# Designing an antibody Fv against an HxlR-family regulator

The target is an HxlR-family transcriptional regulator from Bacteroidota.

Target sequence: MYQKKLPEDLECGITITMRSFGGKWKPCIIDAIDKGFRRPSELHKVITEATPRVIDLQLRELETAGIVYKETGSGFPLYTAYYLTEKGESILPILALMNSWGLQNKSGVHDLQHQKKNRVICI

Starting Fv, with each chain numbered sequentially: VH: QVQLQESGPGLVKPSQTLSLSCTVSGGSVSNIFDYWSWIRQYPGKGLEWIGYIDVAGTTEYNPSLKSRITISQHTSENQFSLKLNSVTVADTAVYYCARDHVGSGDGFGFSIWGQGTMVTVSS VL: QSVLTQPPSASGSPGQSVTISCTGTSSDPDLLAYVSWYQHHPGKAPKLIISEVNKRPSGVPDRFSGSKSGNTASLTVSGLQAEDEAEYYCSSRLPSRIFVFGGGTKLTVL

Co-folded model of the target and the binder:
């Protein structure tokens, strides 16, 4: 059975999107950065279900994809902070729609009713 | 070309609700990359951001006004609206609607504004 | 009670350069991460002239430029013309896409 005759670059836009910011934590990282959690140490504290190593790896992948950039040591910053690029900013409306759909289609909703508004994972 | 036009009463009595609409033409109020904002200017004073609504119906409001604001989207009329409750003379201002578009390459910010509508709060 | 402070006025002669400052009231790096500048002639809508600190939207003359250093963003208007007489506002996009405006600077062309 012939599987493919065309390169992967002809894949659908959904597949391209999932390659860019899909994955378990990348949407949560993007949302958290938009909400002001910009340092790796801050992200580790608010995304508690992921290990620091996983968060750091996904930050590097987002940087390589051109979705975030970091500010480092150009004056007197003692630490690294991440910011959304213009490409990263354009993802936020997509995440808002994904969140809206997810909330409308959840099961086991009673477990989610105890979450505080400061939890980044679902914003 | 996208254009915005404010409409509503020019005079509102104290303690009443100010209601304004913004009509979008040459584009859709449901565009996923647009944040629709209200901004006002008190006579002789600076600009004040009031709040926005996005394609998902998510709103964010100026914390100083949040308890009195409702921004809504009215897709069938291609409009979005502002309600400001319990107005006082301090709410006398020129009210603008504005579009904040992400991903255009020109940067984000309020690149398109309505002409503004003067609202006077007086007995 | 803006968290962004601008001088209330500035002036220059035709052909000169003027710089308008926008200073955060705290050292919070979020205050100046995403700075924009608006030109506002009385009776007209404000016009976005600088986005993202130093990016000039299409149609804005190149004599307008923006920069940031430390806790201060700056708008520079070079080659002043009479039409540049207006109010200028800095604005910052804060976390959760909350916006704040500076108090405005009235630029007079002498």
């Amino acid at each position: 059975m012939y599987q493919k005759k065309l390169p992967e670059d002809l894949e659908c836009g959904i597949t391209i999107t999932m390659r860019s910011f899909g994955g378990k934590w990348k949407p949560c990282i993007i949302d958290a950065i938009d909400k002001g959690f910009r340092r790796p140490s801050e992200l580790h504290k608010v995304i508690t279900e992921a290990t620091p190593r996983v968060i750091d790896l996904q930050l590097r992948e987002l940087e390589t994809a051109g979705i975030v950039y970091k500010e480092t040591g150009s004056g007197f910053p003692l630490y690294t902070a991440y910011y959304l690029t213009e490409k990263g900013e354009s993802i936020l409306p997509i995440l808002a729609l994904m969140n809206s759909w997810g909330l409308q289609n959840k099961s086991g909703v009673h477990d989610l009713q105890h979450q505080k508004k400061n939890r980044v994972i679902c914003i | 070309q996208v254009q915005l036009q404010e409409s509503g009463p020019g005079l509102v009595k104290p303690s009443q609700t100010l209601s304004l609409s913004c009509t979008v033409s040459g584009g859709s109020v449901s565009n996923i990359f647009d944040y629709w904002s209200w901004i006002r200017q008190y006579p002789g004073k600076g600009l004040e951001w009031i709040g926005y609504i996005d394609v998902a119906g998510t709103t964010e409001y100026n914390p100083s006004l949040k308890s009195r604001i409702t921004i809504s989207q009215h897709t069938s009329e291609n409009q979005f609206s502002l309600k400001l409750n319990s107005v006082t003379v301090a709410d006398t201002a020129v009210y603008y609607c504005a579009r904040d578009h992400v991903g255009s390459g020109d940067g984000f910010g309020f690149s398109i504004w309505g002409q503004g509508t003067m609202v006077t709060v007086s007995s | 009670q803006s968290v962004l402070t601008q001088p209330p006025s500035a002036s220059g002669s035709p052909g000169q350069s003027v710089t308008i400052s926008c200073t955060g009231t705290s050292s919070d790096p979020d205050l100046l991460a995403y700075v924009s500048w608006y030109q506002h002639h009385p009776g007209k809508a404000p016009k976005l002239i600088i986005s993202e600190v130093n990016k000039r939207p299409s149609g804005v003359p190149d004599r307008f430029s923006g920069s940031k250093s430390g806790n201060t963003a700056s708008l520079t208007v070079s080659g002043l013309q009479a039409e540049d007489e207006a109010e200028y506002y800095c604005s910052s996009r804060l976390p959760s896409r909350i916006f704040v405006f500076g108090g405005g600077t009235k630029l007079t062309v002498l």

All structures and binding effects here are computed, not measured.

## Candidate 1

In terms of predicted binding, heavy Y35I + heavy G103A + light S96N is a large step backward from the parent, the best design so far. In the parent, heavy Y35 rests on target P93, heavy G103 grazes target E86 and S90, and light S96 makes a backbone hydrogen bond with target D34. The variant has no reliable pose, so contacts cannot explain the loss.

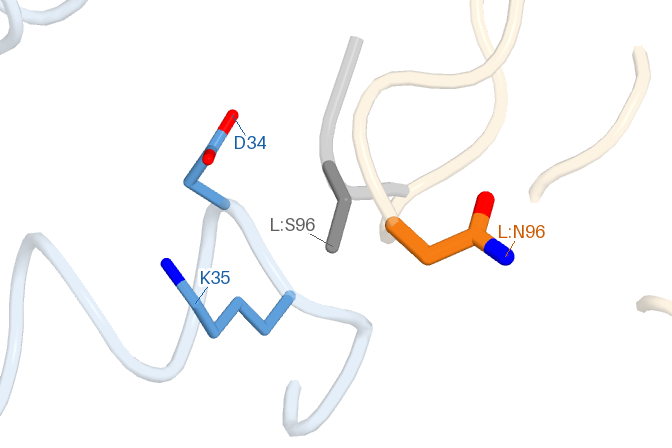
Light S96N near target D34 and K35, overlaid on the parent's pose, with the old side chain gray, the new one orange and target residues blue. The close-ups each come from a single predicted structure, whose polar contacts are dashed; some don't hold up in repeat predictions, and the text doesn't count them.

## Candidate 2

There is reason to expect that heavy S104T + light Y34L leaves binding about the same. Heavy 104 loses its backbone hydrogen bond to target E86. Light 34 gives up packing on target Y83 and a hydrogen bond to the target L84 backbone, which leucine's side chain cannot make. Why these losses cost so little is unclear. The parent stays.

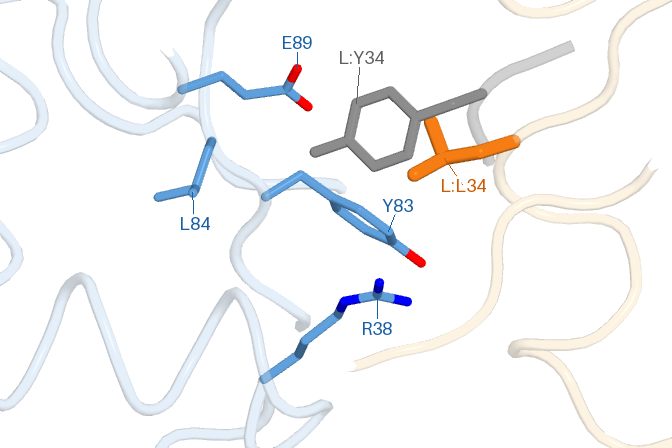
Light Y34L with target R38, Y83, L84 and E89.

## Candidate 3

Predicted consequence of heavy T58R + heavy D106W + light S96K: preserved binding. Heavy R58 finds no steady partner. Heavy W106 gains a backbone hydrogen bond to target E86 while heavy S104 loses one, perhaps an even trade. Light K96 keeps the bond to target D34, which uses only backbone atoms. Nothing is carried forward.

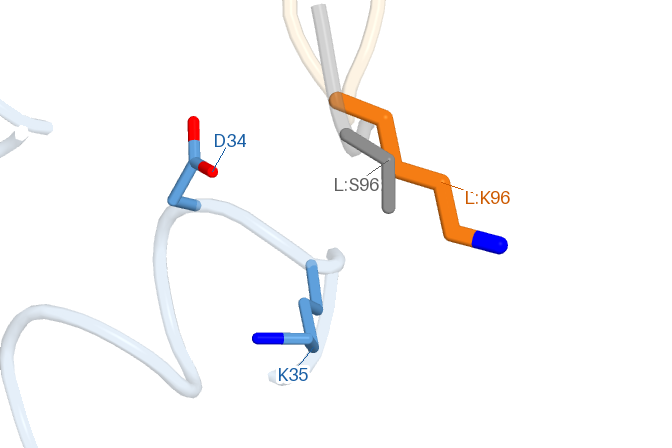
Light S96K with target D34 and K35.

## Candidate 4

Set against the parent, the heavy D100R + light Y34L + light S96R variant is predicted to bind far better. In CDR-H3, heavy D100 had no steady contact, whereas arginine forms a salt bridge with target E89. Light R96 keeps the backbone bond to target D34 and adds packing on target K35. Light L34 again sheds the tyrosine's contacts and only brushes target Y69.

Reversing a charge near an acidic target residue is a plausible source of the gain, though no swap is isolated. This becomes the parent.

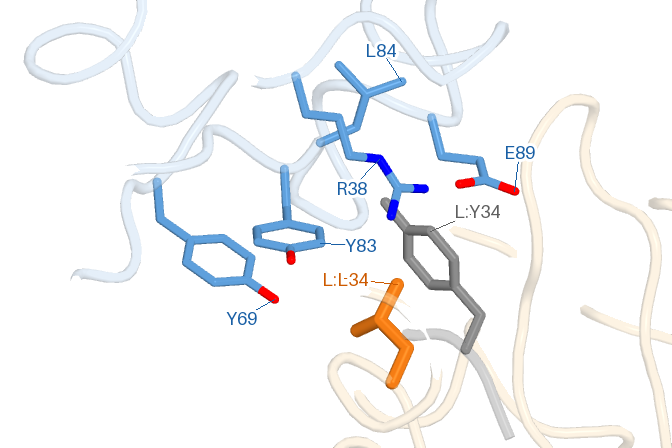
Light Y34L with target R38, Y69, Y83, L84 and E89.

## Candidate 5

The heavy V102L + light D30G + light V53R variant is predicted to gain affinity. Heavy L102 still lies against target E89 and S90. Light G30 gives up a salt bridge to target R38 but bonds to target Y83 through its backbone, and light D28 takes over the bridge. Light R53 pairs with target E71, where valine had no steady contact.

The new charge pair and the rearranged CDR-L1 may both help. All three swaps are carried forward.

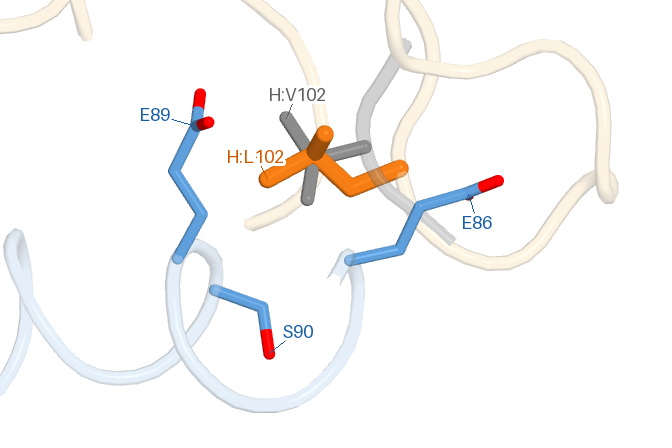
Heavy V102L with target E86, E89 and S90.

## Candidate 6

The heavy L102P + light R97K variant's modelled grip is far looser than before. Heavy P102 still touches target E89 and S90, though proline may constrain CDR-H3. Light K97 keeps the salt bridge to target D34 but loses arginine's packing on target D34, E89 and L92, suggesting that charge alone is insufficient here. The parent stays.

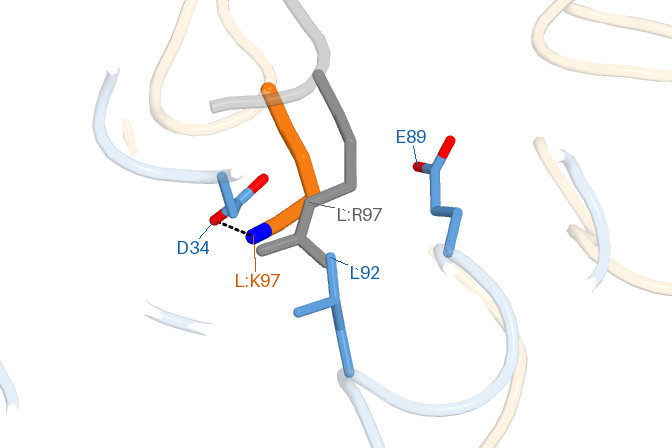
Light R97K with target D34, E89 and L92.

## Candidate 7

In terms of predicted binding, heavy S104K + light E52N is an improvement over the parent. Light E52, in CDR-L2, held a negative charge close to target E86. Neutral asparagine hydrogen-bonds to that residue instead, probably replacing repulsion with attraction. Heavy K104 keeps its backbone bond to target E86, and its positive charge may also suit this acidic patch. This is the new parent.

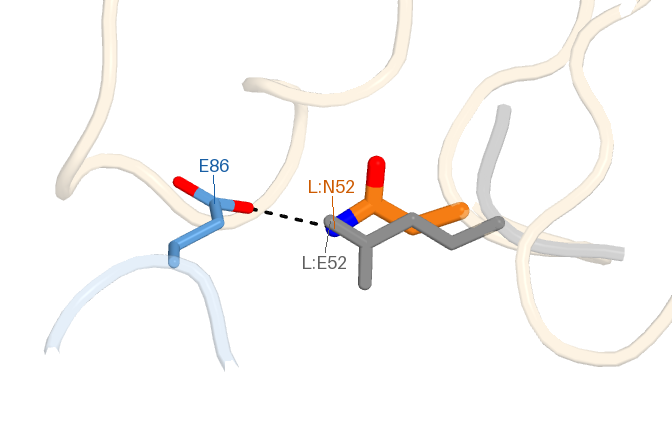
Light E52N with target E86.

## Candidate 8

There is reason to expect that heavy V55M + heavy R100N + heavy L102K makes binding much weaker. Heavy M55 gains packing on target P93 and L97. Heavy N100 loses the salt bridge to target E89, and heavy K102 forms one instead. However, heavy G103 and K104 lose their backbone bonds to target E86, so moving the charge may disturb the loop. The swaps are dropped.

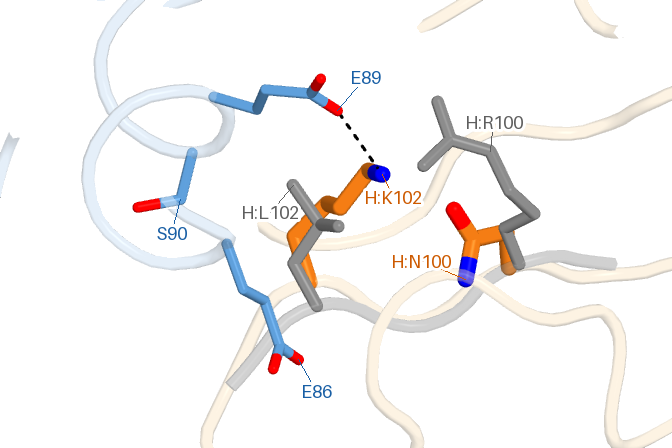
Heavy L102K + heavy R100N with target E86, E89 and S90.

## Candidate 9

Predicted consequence of heavy D54W + light S26T + light S27A: greatly weakened binding. Heavy W54 extends its packing from target P93 to L92, but heavy A56 loses target P93 and L97, as though the bulky ring shifts CDR-H2. Light 26 and 27 barely met the target before; now T26 has no steady contact and A27 bonds to target Y79 through its backbone. These changes do not readily explain so large a loss. The parent stays.

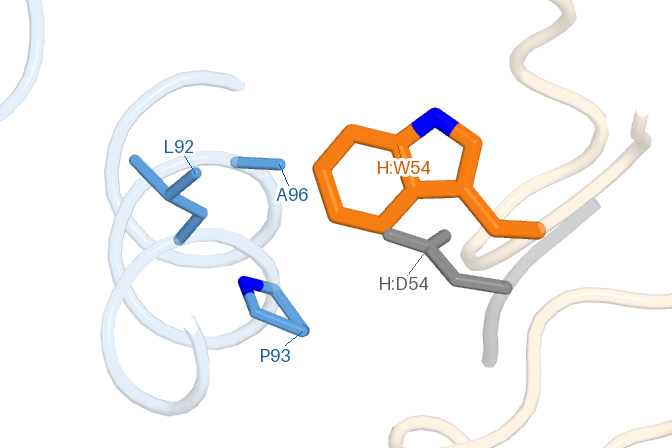
Heavy D54W with target L92, P93 and A96.

## Candidate 10

Compared with the parent, the heavy R100K + light S26G variant is predicted to bind less well. Heavy K100 retains the salt bridge to target E89, but heavy K104 loses its backbone bond to target E86. Light G26 gives up only faint contacts with target S74 and Y79. Arginine's broad guanidinium group may position CDR-H3 better than lysine's amine, although the glycine could also matter. Neither swap is kept.

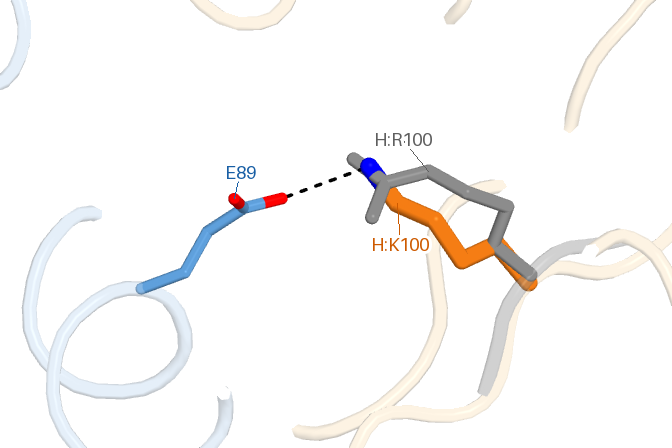
Heavy R100K with target E89.

## Candidate 11

The heavy G107S + light S27L + light D28K variant is expected to lose much affinity. Heavy S107 adds a side-chain hydrogen bond to target E86, while heavy G103 loses its backbone bond there. Light L27 has no steady contact. Light K28 loses both the salt bridge to target R38 and the hydrogen bond to target Y83. Putting a positive charge where an acid paired with arginine is a likely cost. The parent stays.

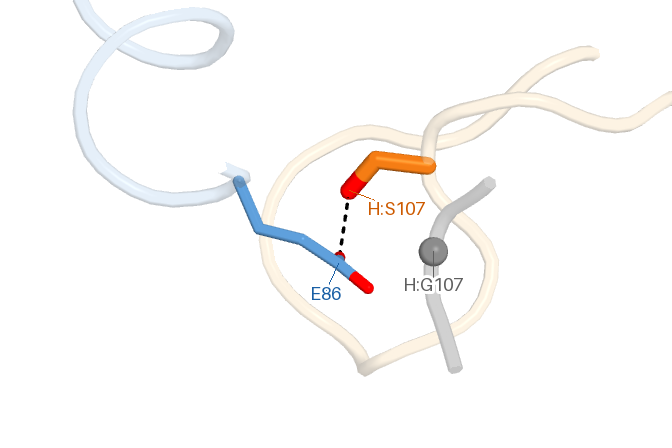
Heavy G107S with target E86.

## Candidate 12

The heavy F33L + heavy L102F + heavy F108T variant's predicted grip is looser than before. Heavy L33 loses the ring's packing on target S90. Heavy F102 touches the same residues as leucine, and heavy T108 keeps target E86 but loses T85. Heavy G103 and K104 again lose their bonds to target E86, perhaps because the altered side chains reshape the loop. The swaps are dropped.

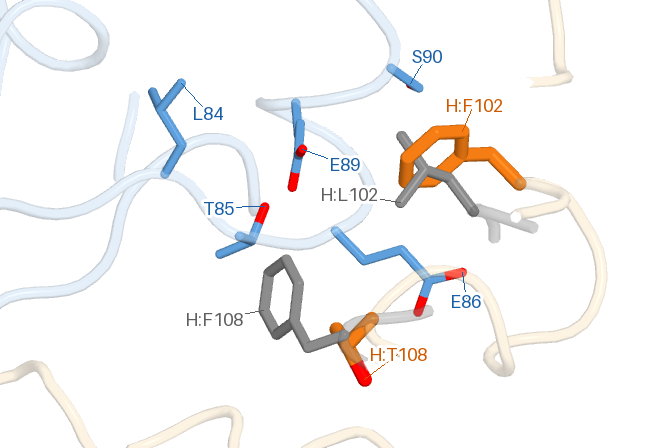
Heavy L102F + heavy F108T with target L84, T85, E86, E89 and S90.

## Candidate 13

In terms of predicted binding, heavy F108G + light D28E + light R96Q falls far behind the parent. Heavy G108 trades packing on target T85 and E86 for a backbone bond to E86, while heavy G103, K104 and G105 lose theirs. Light E28 keeps its charge but only grazes target R38, suggesting that length matters. Light Q96 removes a like charge near target K35 and bonds to its backbone, but loses the bond to target D34. The parent stays.

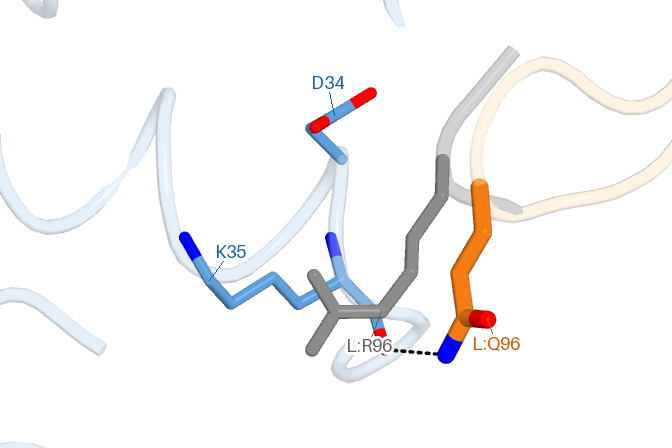
Light R96Q with target D34 and K35.

## Candidate 14

There is reason to expect that heavy F33L + light G30L + light R97S makes binding weaker. Heavy L33 barely reaches target S90. Light L30 packs against target R38, E71, A81 and Y83, but the backbone bond to Y83 disappears and light D28 and P29 lose contacts, so the added bulk may displace CDR-L1. Light S97 hydrogen-bonds to target E89 but forfeits arginine's packing and its bridge to target D34. None is kept.

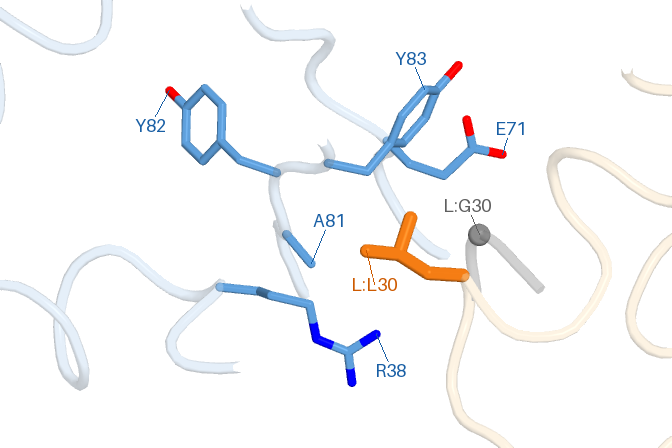
Light G30L with target R38, E71, A81, Y82 and Y83.

## What the predictions favor

The best design is candidate 7, with a confidently modelled interface and far stronger predicted binding than the start. It carries heavy D100R + V102L + S104K and light D30G + Y34L + E52N + V53R + S96R.

Final sequence: VH: QVQLQESGPGLVKPSQTLSLSCTVSGGSVSNIFDYWSWIRQYPGKGLEWIGYIDVAGTTEYNPSLKSRITISQHTSENQFSLKLNSVTVADTAVYYCARRHLGKGDGFGFSIWGQGTMVTVSS VL: QSVLTQPPSASGSPGQSVTISCTGTSSDPGLLALVSWYQHHPGKAPKLIISNRNKRPSGVPDRFSGSKSGNTASLTVSGLQAEDEAEYYCSSRLPRRIFVFGGGTKLTVL

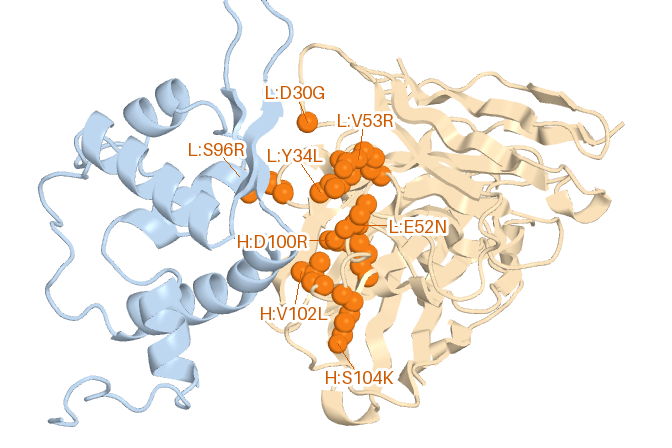
The final complex, with the target pale blue, the binder pale orange and side chains that differ from the start shown as orange spheres.

Because swaps always came in groups, single-position preferences are inferences. The predictions favor arginines facing the target's acids: heavy R100 and light R93 at target E89, and light R97 at target D34. Light R53's bridge to target E71 is absent from the final model, so its role is less certain.

Target E86 appears to want backbone hydrogen bonds from heavy 103–107, with a neutral polar residue at light 52. Leucine at heavy 102 and phenylalanines at heavy 33 and 108 pack along target T85 to S90, while small side chains at heavy 54 and 56 meet target P93. Target R38 and Y83 favor aspartate at light 28 and glycine at light 30, and light R96 holds the backbone bond to target D34.

The models argue against an acid at light 52, shortening the arginines at heavy 100 or light 97, shrinking the two phenylalanines, adding bulk at heavy 54 or light 30, and any swap that buys one new contact by disturbing the backbone bonds around target E86.